Scientist: A phenylalanine on one of the target's strands marks this site. The target is a bacterial tautomerase cis-CaaD-like domain-containing protein: MPLYRCTTPVGTLDDTGRQRIAETITAIHCDLTGAPPTFVHVQFFDGPEPTLHGGIRAGRDATLTDRLIERCVREVGAIAGVEFSMRTTATNASSIFEGGRVFPEPGEEAAWLDAR

The starting minibinder, 93 residues long, is: DDEEDALKLIGEYEDKDGVDIMLERDPDDPDTLNAYIFVTDEKAFKKAFKIARAMAKALGDYFDLDNVHFPLPFPPGPGVQVVQEIELTFKKR

In silico complex, binder last:
Amino acid sequence: MPLYRCTTPVGTLDDTGRQRIAETITAIHCDLTGAPPTFVHVQFFDGPEPTLHGGIRAGRDATLTDRLIERCVREVGAIAGVEFSMRTTATNASSIFEGGRVFPEPGEEAAWLDAR
Amino acid sequence: DDEEDALKLIGEYEDKDGVDIMLERDPDDPDTLNAYIFVTDEKAFKKAFKIARAMAKALGDYFDLDNVHFPLPFPPGPGVQVVQEIELTFKKR
């Protein structure tokens, strides 16, 4: 977690395009939040409209989420050659389980990784 | 309880051989449990399917399996190590 979902019409992306988008989203998220890149997951789907969705941990500043949306729409749209609509949802870290453990709050990632 | 049983399942199937598991209570629907099986090594692909079936069976007394998605694959790269995923959506009975 975070979990980003990129939906494009059939034929919009090939494997290389998906890889570039996954790397770009990961870089944007980590630049803005300071989170470890290994926490970022990006999924791809076929669908009739170009959409982006970002599932992020709750407790982020609203200005940060606006910047995430702005950068993702711009930079991912440039790679895919389409105009995306994007939204985010916020999930409490206490509602996320990974590796049999409750996920860390924003800013507690290093301690959580060390406790493995 | 049923969430504790799901945690035990994760502890049994998550391993260093290329399968990571994440569970999330859906932020928009409290009756939905999202499960993600991340394959980080191609050799673990068959194990991921076995885990998906075991998970659906273990939760079947409390949850109906509503959907299974296979996100489109893409090559791994710097900071992106997942090679395939299985997404399961469970709804409370």

Colleague: Structures and binding outcomes here are all computed, with nothing measured in a lab. That phenylalanine is target Phe97, whose strand pairs with the binder's first strand. A binder loop also lies against target Arg18, Gln19 and Phe44.

Scientist: Is the variant with p.Leu23Ile, p.Glu24Ile and p.Arg25Lys, all in that first strand, worth pursuing?

Colleague: Yes, it is predicted to bind better and becomes the running best. Binder Ile24 trades a hydrogen bond to target Thr91 for packing against Met1 and Ile96, a plausible fit for a hydrophobic side chain. Its neighbours keep their backbone pairing, and binder Lys25 adds contact with target Ser95. No replacement can take sole credit.

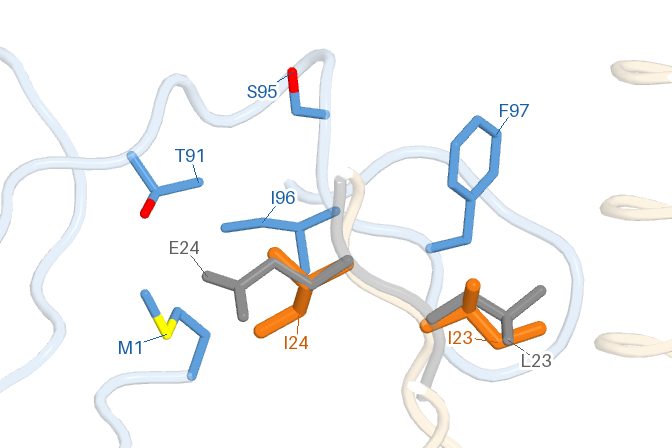
Replacements p.Glu24Ile and p.Leu23Ile near target Met1, Ile96 and Phe97, with old side chains gray, new ones orange and target residues blue. Here and below, any dashes link polar atoms that lie close in one sampled model; the text follows the consensus of the predictions, so the two can differ.

Scientist: Do p.Pro71Lys and p.Glu87Asp tend to improve or spoil binding?

Colleague: They spoil it badly in the prediction. Binder loop residue 71 slips off target Gln43 and Phe45, and neighbouring Leu72 loses target Phe44 and Phe45. On the binder's fourth strand, the shorter Asp87 bonds to target Gln43 instead of forming a salt bridge with Arg5.

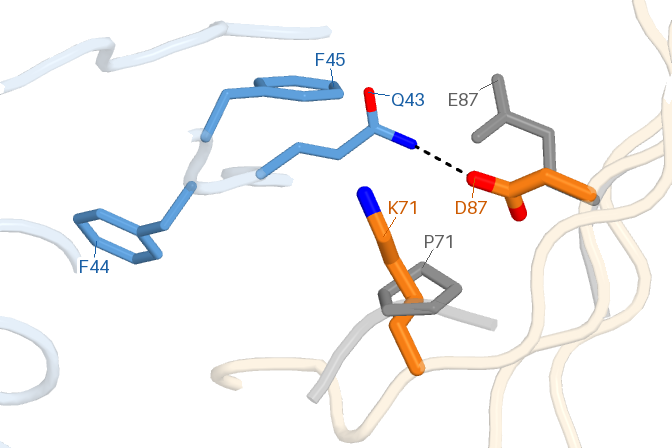
Replacements p.Pro71Lys and p.Glu87Asp near target Gln43, Phe44 and Phe45, with the old binder laid onto the new pose.

Scientist: How would p.Glu14Leu, p.Phe38Leu and p.Glu85Lys change engagement?

Colleague: They weaken predicted engagement. Binder helix residue 14 loses its hydrogen bond to target Gly99, and Leu38, on the second strand, only grazes target His41. Binder Lys85 exchanges a hydrogen bond to target Gln43 for one to the Val42 backbone, apparently without compensating.

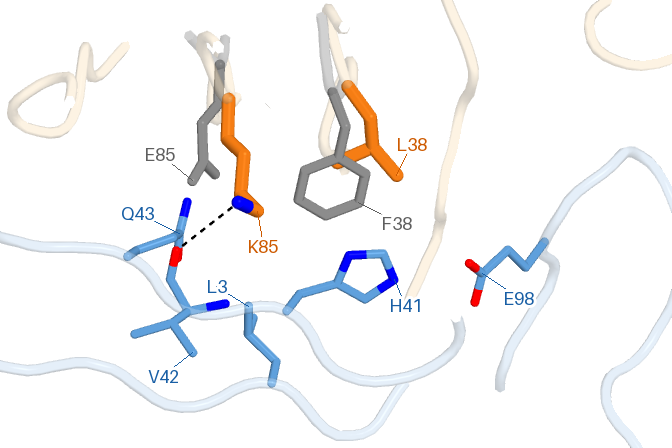
Replacements p.Glu85Lys and p.Phe38Leu beside target His41, Val42 and Gln43.

Scientist: Does p.Val82Leu give better affinity than the running best?

Colleague: No, predicted affinity is about equal, so valine stays. This binder loop position merely brushes the target, at His41 before and Val42 after.

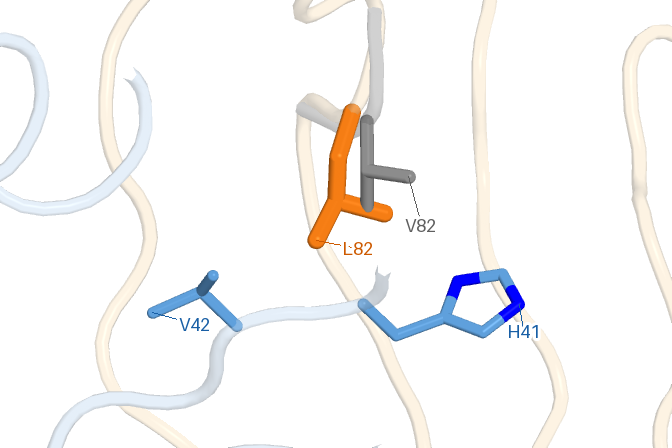
Replacement p.Val82Leu near target His41 and Val42.

Scientist: Are p.Leu72Met and p.Pro75His worth pursuing?

Colleague: No, the variant is predicted to bind worse. Binder Met72 touches target Arg18 but gives up the backbone bond to Phe44 and the packing against Phe44 and Phe45. Binder residue 75 moves from target Asp15 and Gln19 to Thr38 and His41, suggesting a rearranged loop.

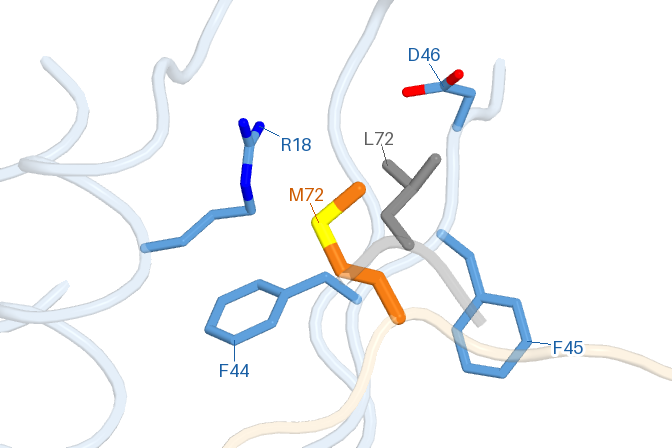
Replacement p.Leu72Met near target Arg18, Phe44 and Phe45.

Scientist: Would p.Asp20Lys with p.Ile23Phe help or harm binding?

Colleague: They are predicted to help, and both are carried forward. Binder Asp20 has no steady partner, whereas Lys20 forms a salt bridge with target Glu98 and a hydrogen bond to the Thr38 backbone. Binder Phe23 keeps its backbone pairing with target Phe97 and adds side-chain packing there. Either could contribute.

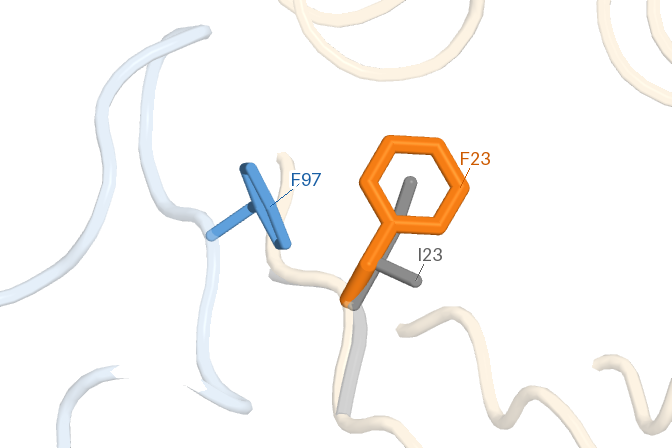
Replacement p.Ile23Phe beside target Phe97.

Scientist: What do p.Pro27Asn, p.Leu72Met and p.Phe74Trp do to engagement?

Colleague: They weaken it in the model. Binder Asn27 gains a hydrogen bond to the target Ala90 backbone, and Trp74 gains one to target Gln19. But neither binder residue 72 nor 74 still packs against target Phe44, and binder Val80 leaves the target helix. Lost hydrophobic contact may outweigh the new bonds.

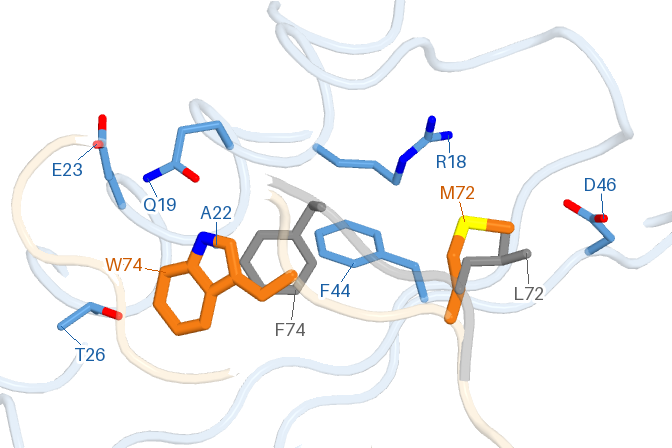
Replacements p.Phe74Trp and p.Leu72Met near target Arg18, Gln19, Ala22 and Phe44.

Scientist: Do p.Ile24Val and p.Phe38Val raise affinity?

Colleague: No, predicted affinity is far poorer. Binder Val24 still reaches target Ile96, but Val38 loses target His41. Both side chains shrink, probably leaving the interface less well filled.

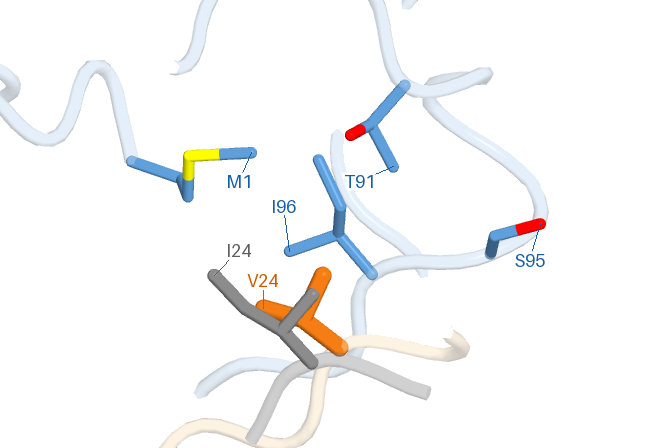
Replacement p.Ile24Val near target Met1 and Ile96.

Scientist: Is p.Lys25Glu with p.His69Gln worth pursuing?

Colleague: No, predicted binding is much worse, and the complex has no reliable arrangement. In the running best, binder Lys25 lies against target Ser95 and Phe97, while His69, on the third strand, just grazes target Phe45. The charge reversal is a suspect, but it isn't tested alone.

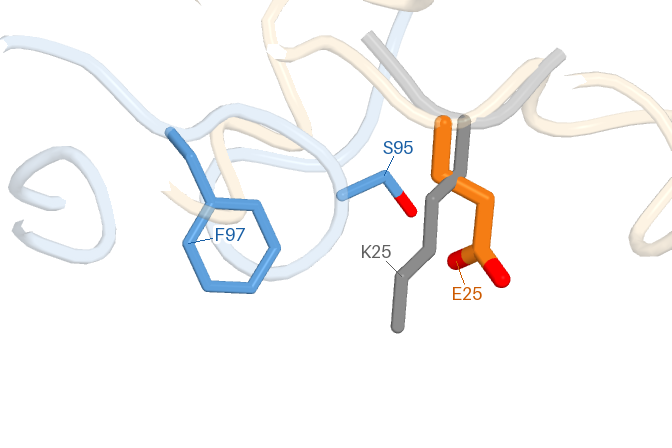
Replacement p.Lys25Glu near target Ser95 and Phe97, with the variant laid onto the earlier design's pose.

Scientist: Does p.Glu14Phe tend to improve or spoil binding?

Colleague: It improves predicted binding and joins the running best. Binder Glu14 is by now only skimming target Gly99, and Phe14 has no steady partner, though binder Asp15 now rests against Gly99. The contacts don't clearly explain the gain.

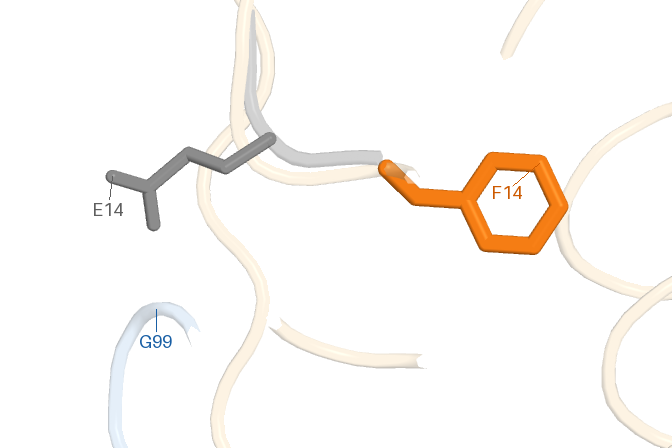
Replacement p.Glu14Phe near target Gly99.

Scientist: How would p.Phe14Asp and p.Pro73Tyr affect engagement?

Colleague: They weaken it greatly in the prediction. Binder Tyr73 leaves the fringe of target Asp15 and Arg18 to bond with His41. Binder Asp14 hardly reaches target Gly99, while binder Lys8 loses target Phe97 and Gly100, and binder Asp15 loses Gly99. The binder helix seems less well seated.

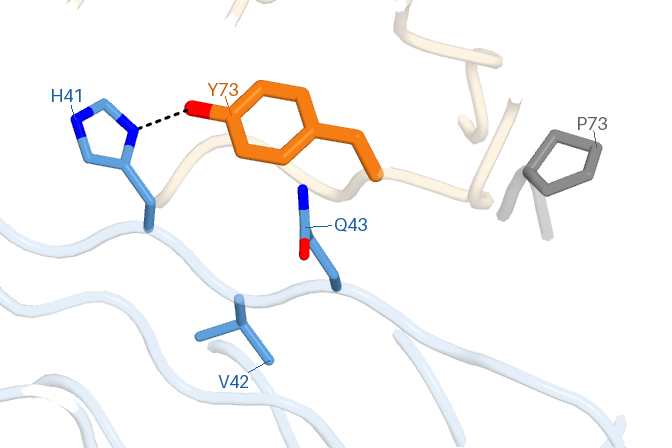
Replacement p.Pro73Tyr near target His41, Val42 and Gln43, with the old binder laid onto the new pose.

Scientist: Do p.Glu4Phe and p.Pro76Ser give better affinity?

Colleague: No, predicted affinity is poorer. In the binder helix, Phe4 keeps contact with target Phe97 and adds Val102, but binder Lys25 loses Phe97. Binder Ser76 drops the backbone hydrogen bond to target Gln19, perhaps because the loop is floppier without proline.

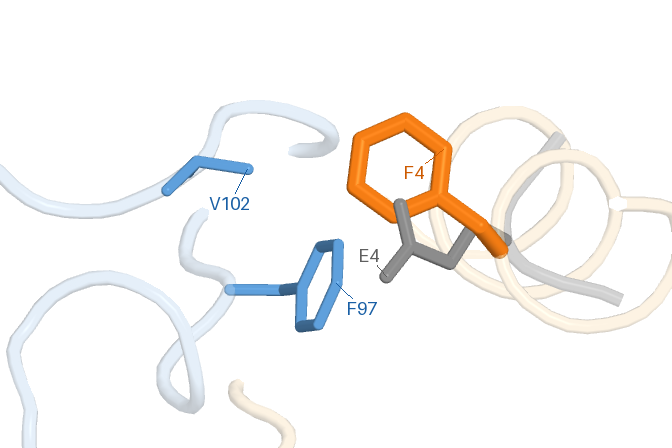
Replacement p.Glu4Phe beside target Phe97 and Val102.

Scientist: Are the loop replacements p.Pro27Gln and p.Gly79Ser worth pursuing?

Colleague: Yes, predicted binding is better, and both are kept. Each position goes from glancing to steady contact. Binder Gln27 rests against target Thr91, and Ser79 hydrogen-bonds to target Glu23 through both backbone and side chain. Binder Pro78 and Val80 also engage Glu23, which may secure the loop.

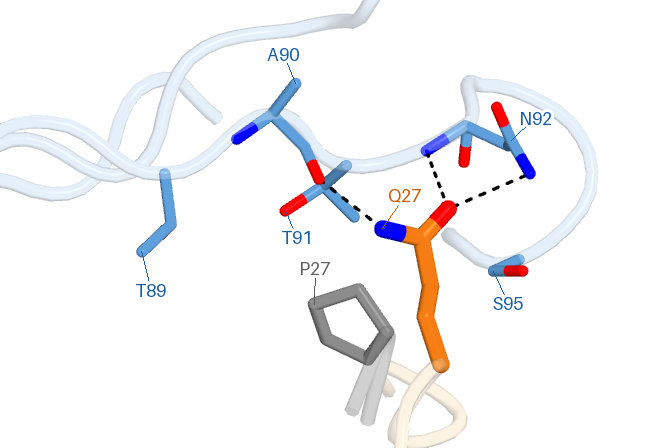
Replacement p.Pro27Gln near target Ala90, Thr91 and Asn92.

Scientist: Would p.Leu7Lys and p.Phe23Asp improve binding or spoil it?

Colleague: They spoil predicted binding severely, leaving no dependable placement for the binder. Binder Leu7 and Phe23 both pack against target Phe97, and charged groups are probably poor substitutes around that ring.

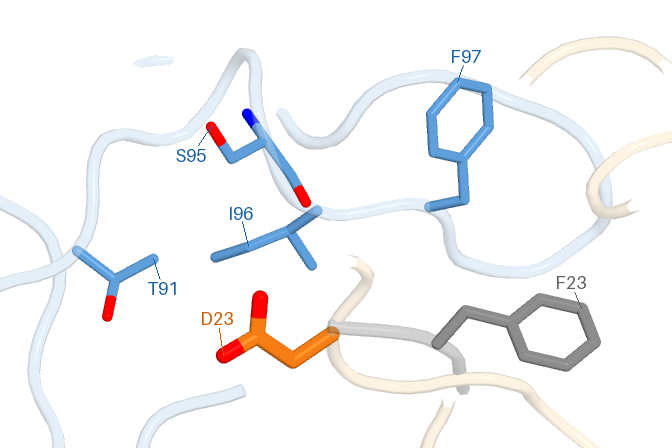
Replacement p.Phe23Asp near target Ser95, Ile96 and Phe97.

Scientist: How do p.Tyr36Ala and p.Glu87Ser change engagement?

Colleague: They weaken modelled engagement. On the binder's second strand, Ala36 loses the tyrosine's contact with target Leu3. Binder Ser87 bonds to target Gln43, but the salt bridge to Arg5 is gone.

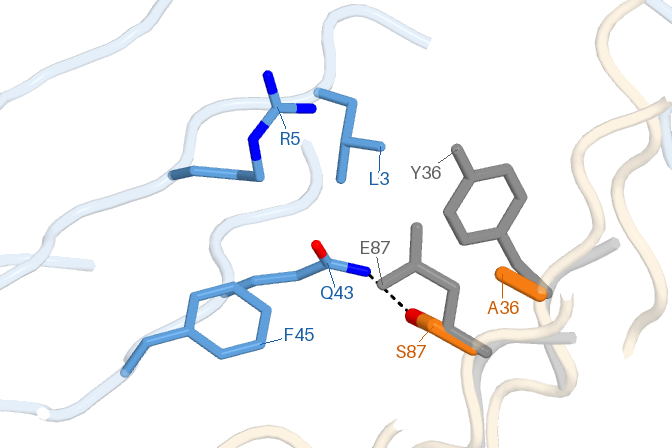
Replacements p.Glu87Ser and p.Tyr36Ala near target Leu3, Arg5 and Gln43.

Scientist: Does p.Phe23Trp beat the running best for affinity?

Colleague: No, expected affinity is poorer. Binder Trp23 keeps both backbone pairing and packing with target Phe97, but binder Leu7 loses its contact there. The larger ring may crowd it out.

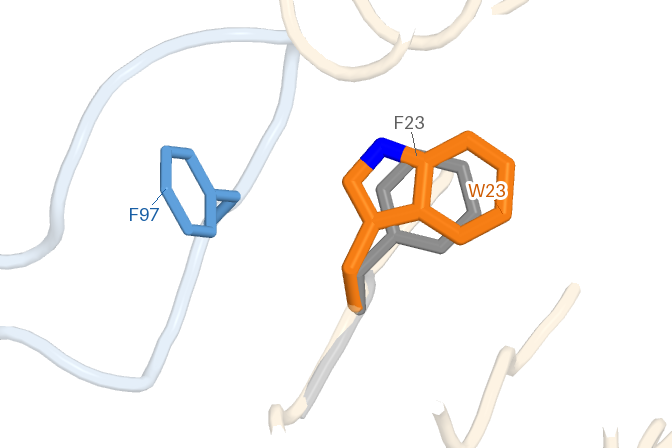
Replacement p.Phe23Trp beside target Phe97.

Scientist: Is p.Lys20Arg worth pursuing?

Colleague: Not for binding, which is predicted to be about the same, so lysine stays. Binder Arg20 loses the contacts with target Thr38, His41 and Glu98 and sits near the like-charged target Arg116. That suggests the lysine's salt bridge is not essential.

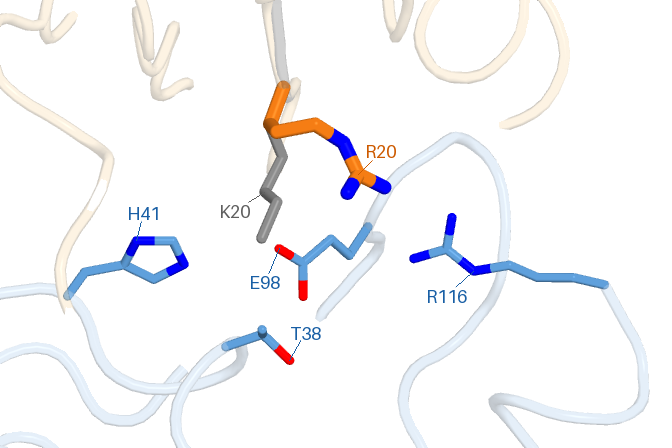
Replacement p.Lys20Arg near target Thr38, His41, Glu98 and Arg116.

Scientist: Do p.Lys20Glu, p.Ile24Thr and p.Glu87Pro tend to improve or spoil binding?

Colleague: They spoil predicted binding badly, and the binder shifts position. Binder Glu20 bonds to target His41 but faces the like charge of Glu98. The more polar binder Thr24 still touches target Ile96, while Pro87 loses target Arg5 and may distort its own strand. The three effects can't be separated.

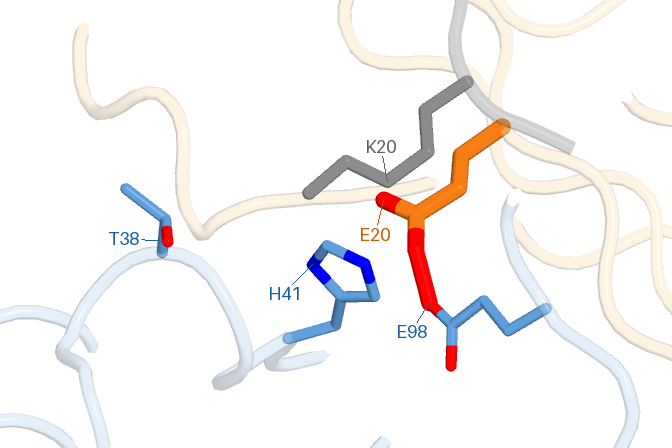
Replacement p.Lys20Glu near target Thr38, His41 and Glu98.

Scientist: Which design comes out best overall?

Colleague: The one carrying p.Glu14Phe, p.Asp20Lys, p.Leu23Phe, p.Glu24Ile, p.Arg25Lys, p.Pro27Gln and p.Gly79Ser. It is predicted to bind far better than the start, with a confidently modelled interface. Its sequence is: DDEEDALKLIGEYFDKDGVKIMFIKDQDDPDTLNAYIFVTDEKAFKKAFKIARAMAKALGDYFDLDNVHFPLPFPPGPSVQVVQEIELTFKKR

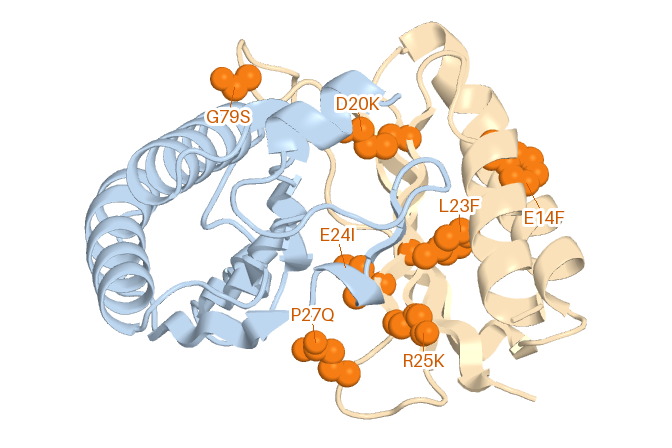
The whole final complex, with the target pale blue, the binder pale orange and side chains that differ from the start as orange spheres.

Scientist: So what does this target want from a binder?

Colleague: The predictions favor a binder strand paired with target Ser95, Phe97 and Gly99. Binder Leu7 and Phe23 pack around target Phe97, Ile24 covers target Ile96, and lysine suits position 25. Position 20 accepts lysine or arginine, and phenylalanine is favored at 14 for unclear reasons.

Elsewhere, they favor binder Tyr36 against target Leu3, Phe38 against His41, and Glu87 reaching Arg5. The binder loop does best with its prolines intact, Leu72 and Phe74 against target Phe44, and a small polar Ser79 at target Glu23.

Tryptophan at binder position 23 is disfavored even alone. The other warnings come from combined replacements: avoid charges at binder positions 7 and 23, acids at 20 and 25, smaller side chains at 24, 36, 38 and 87, and trading the loop's hydrophobic packing for new hydrogen bonds.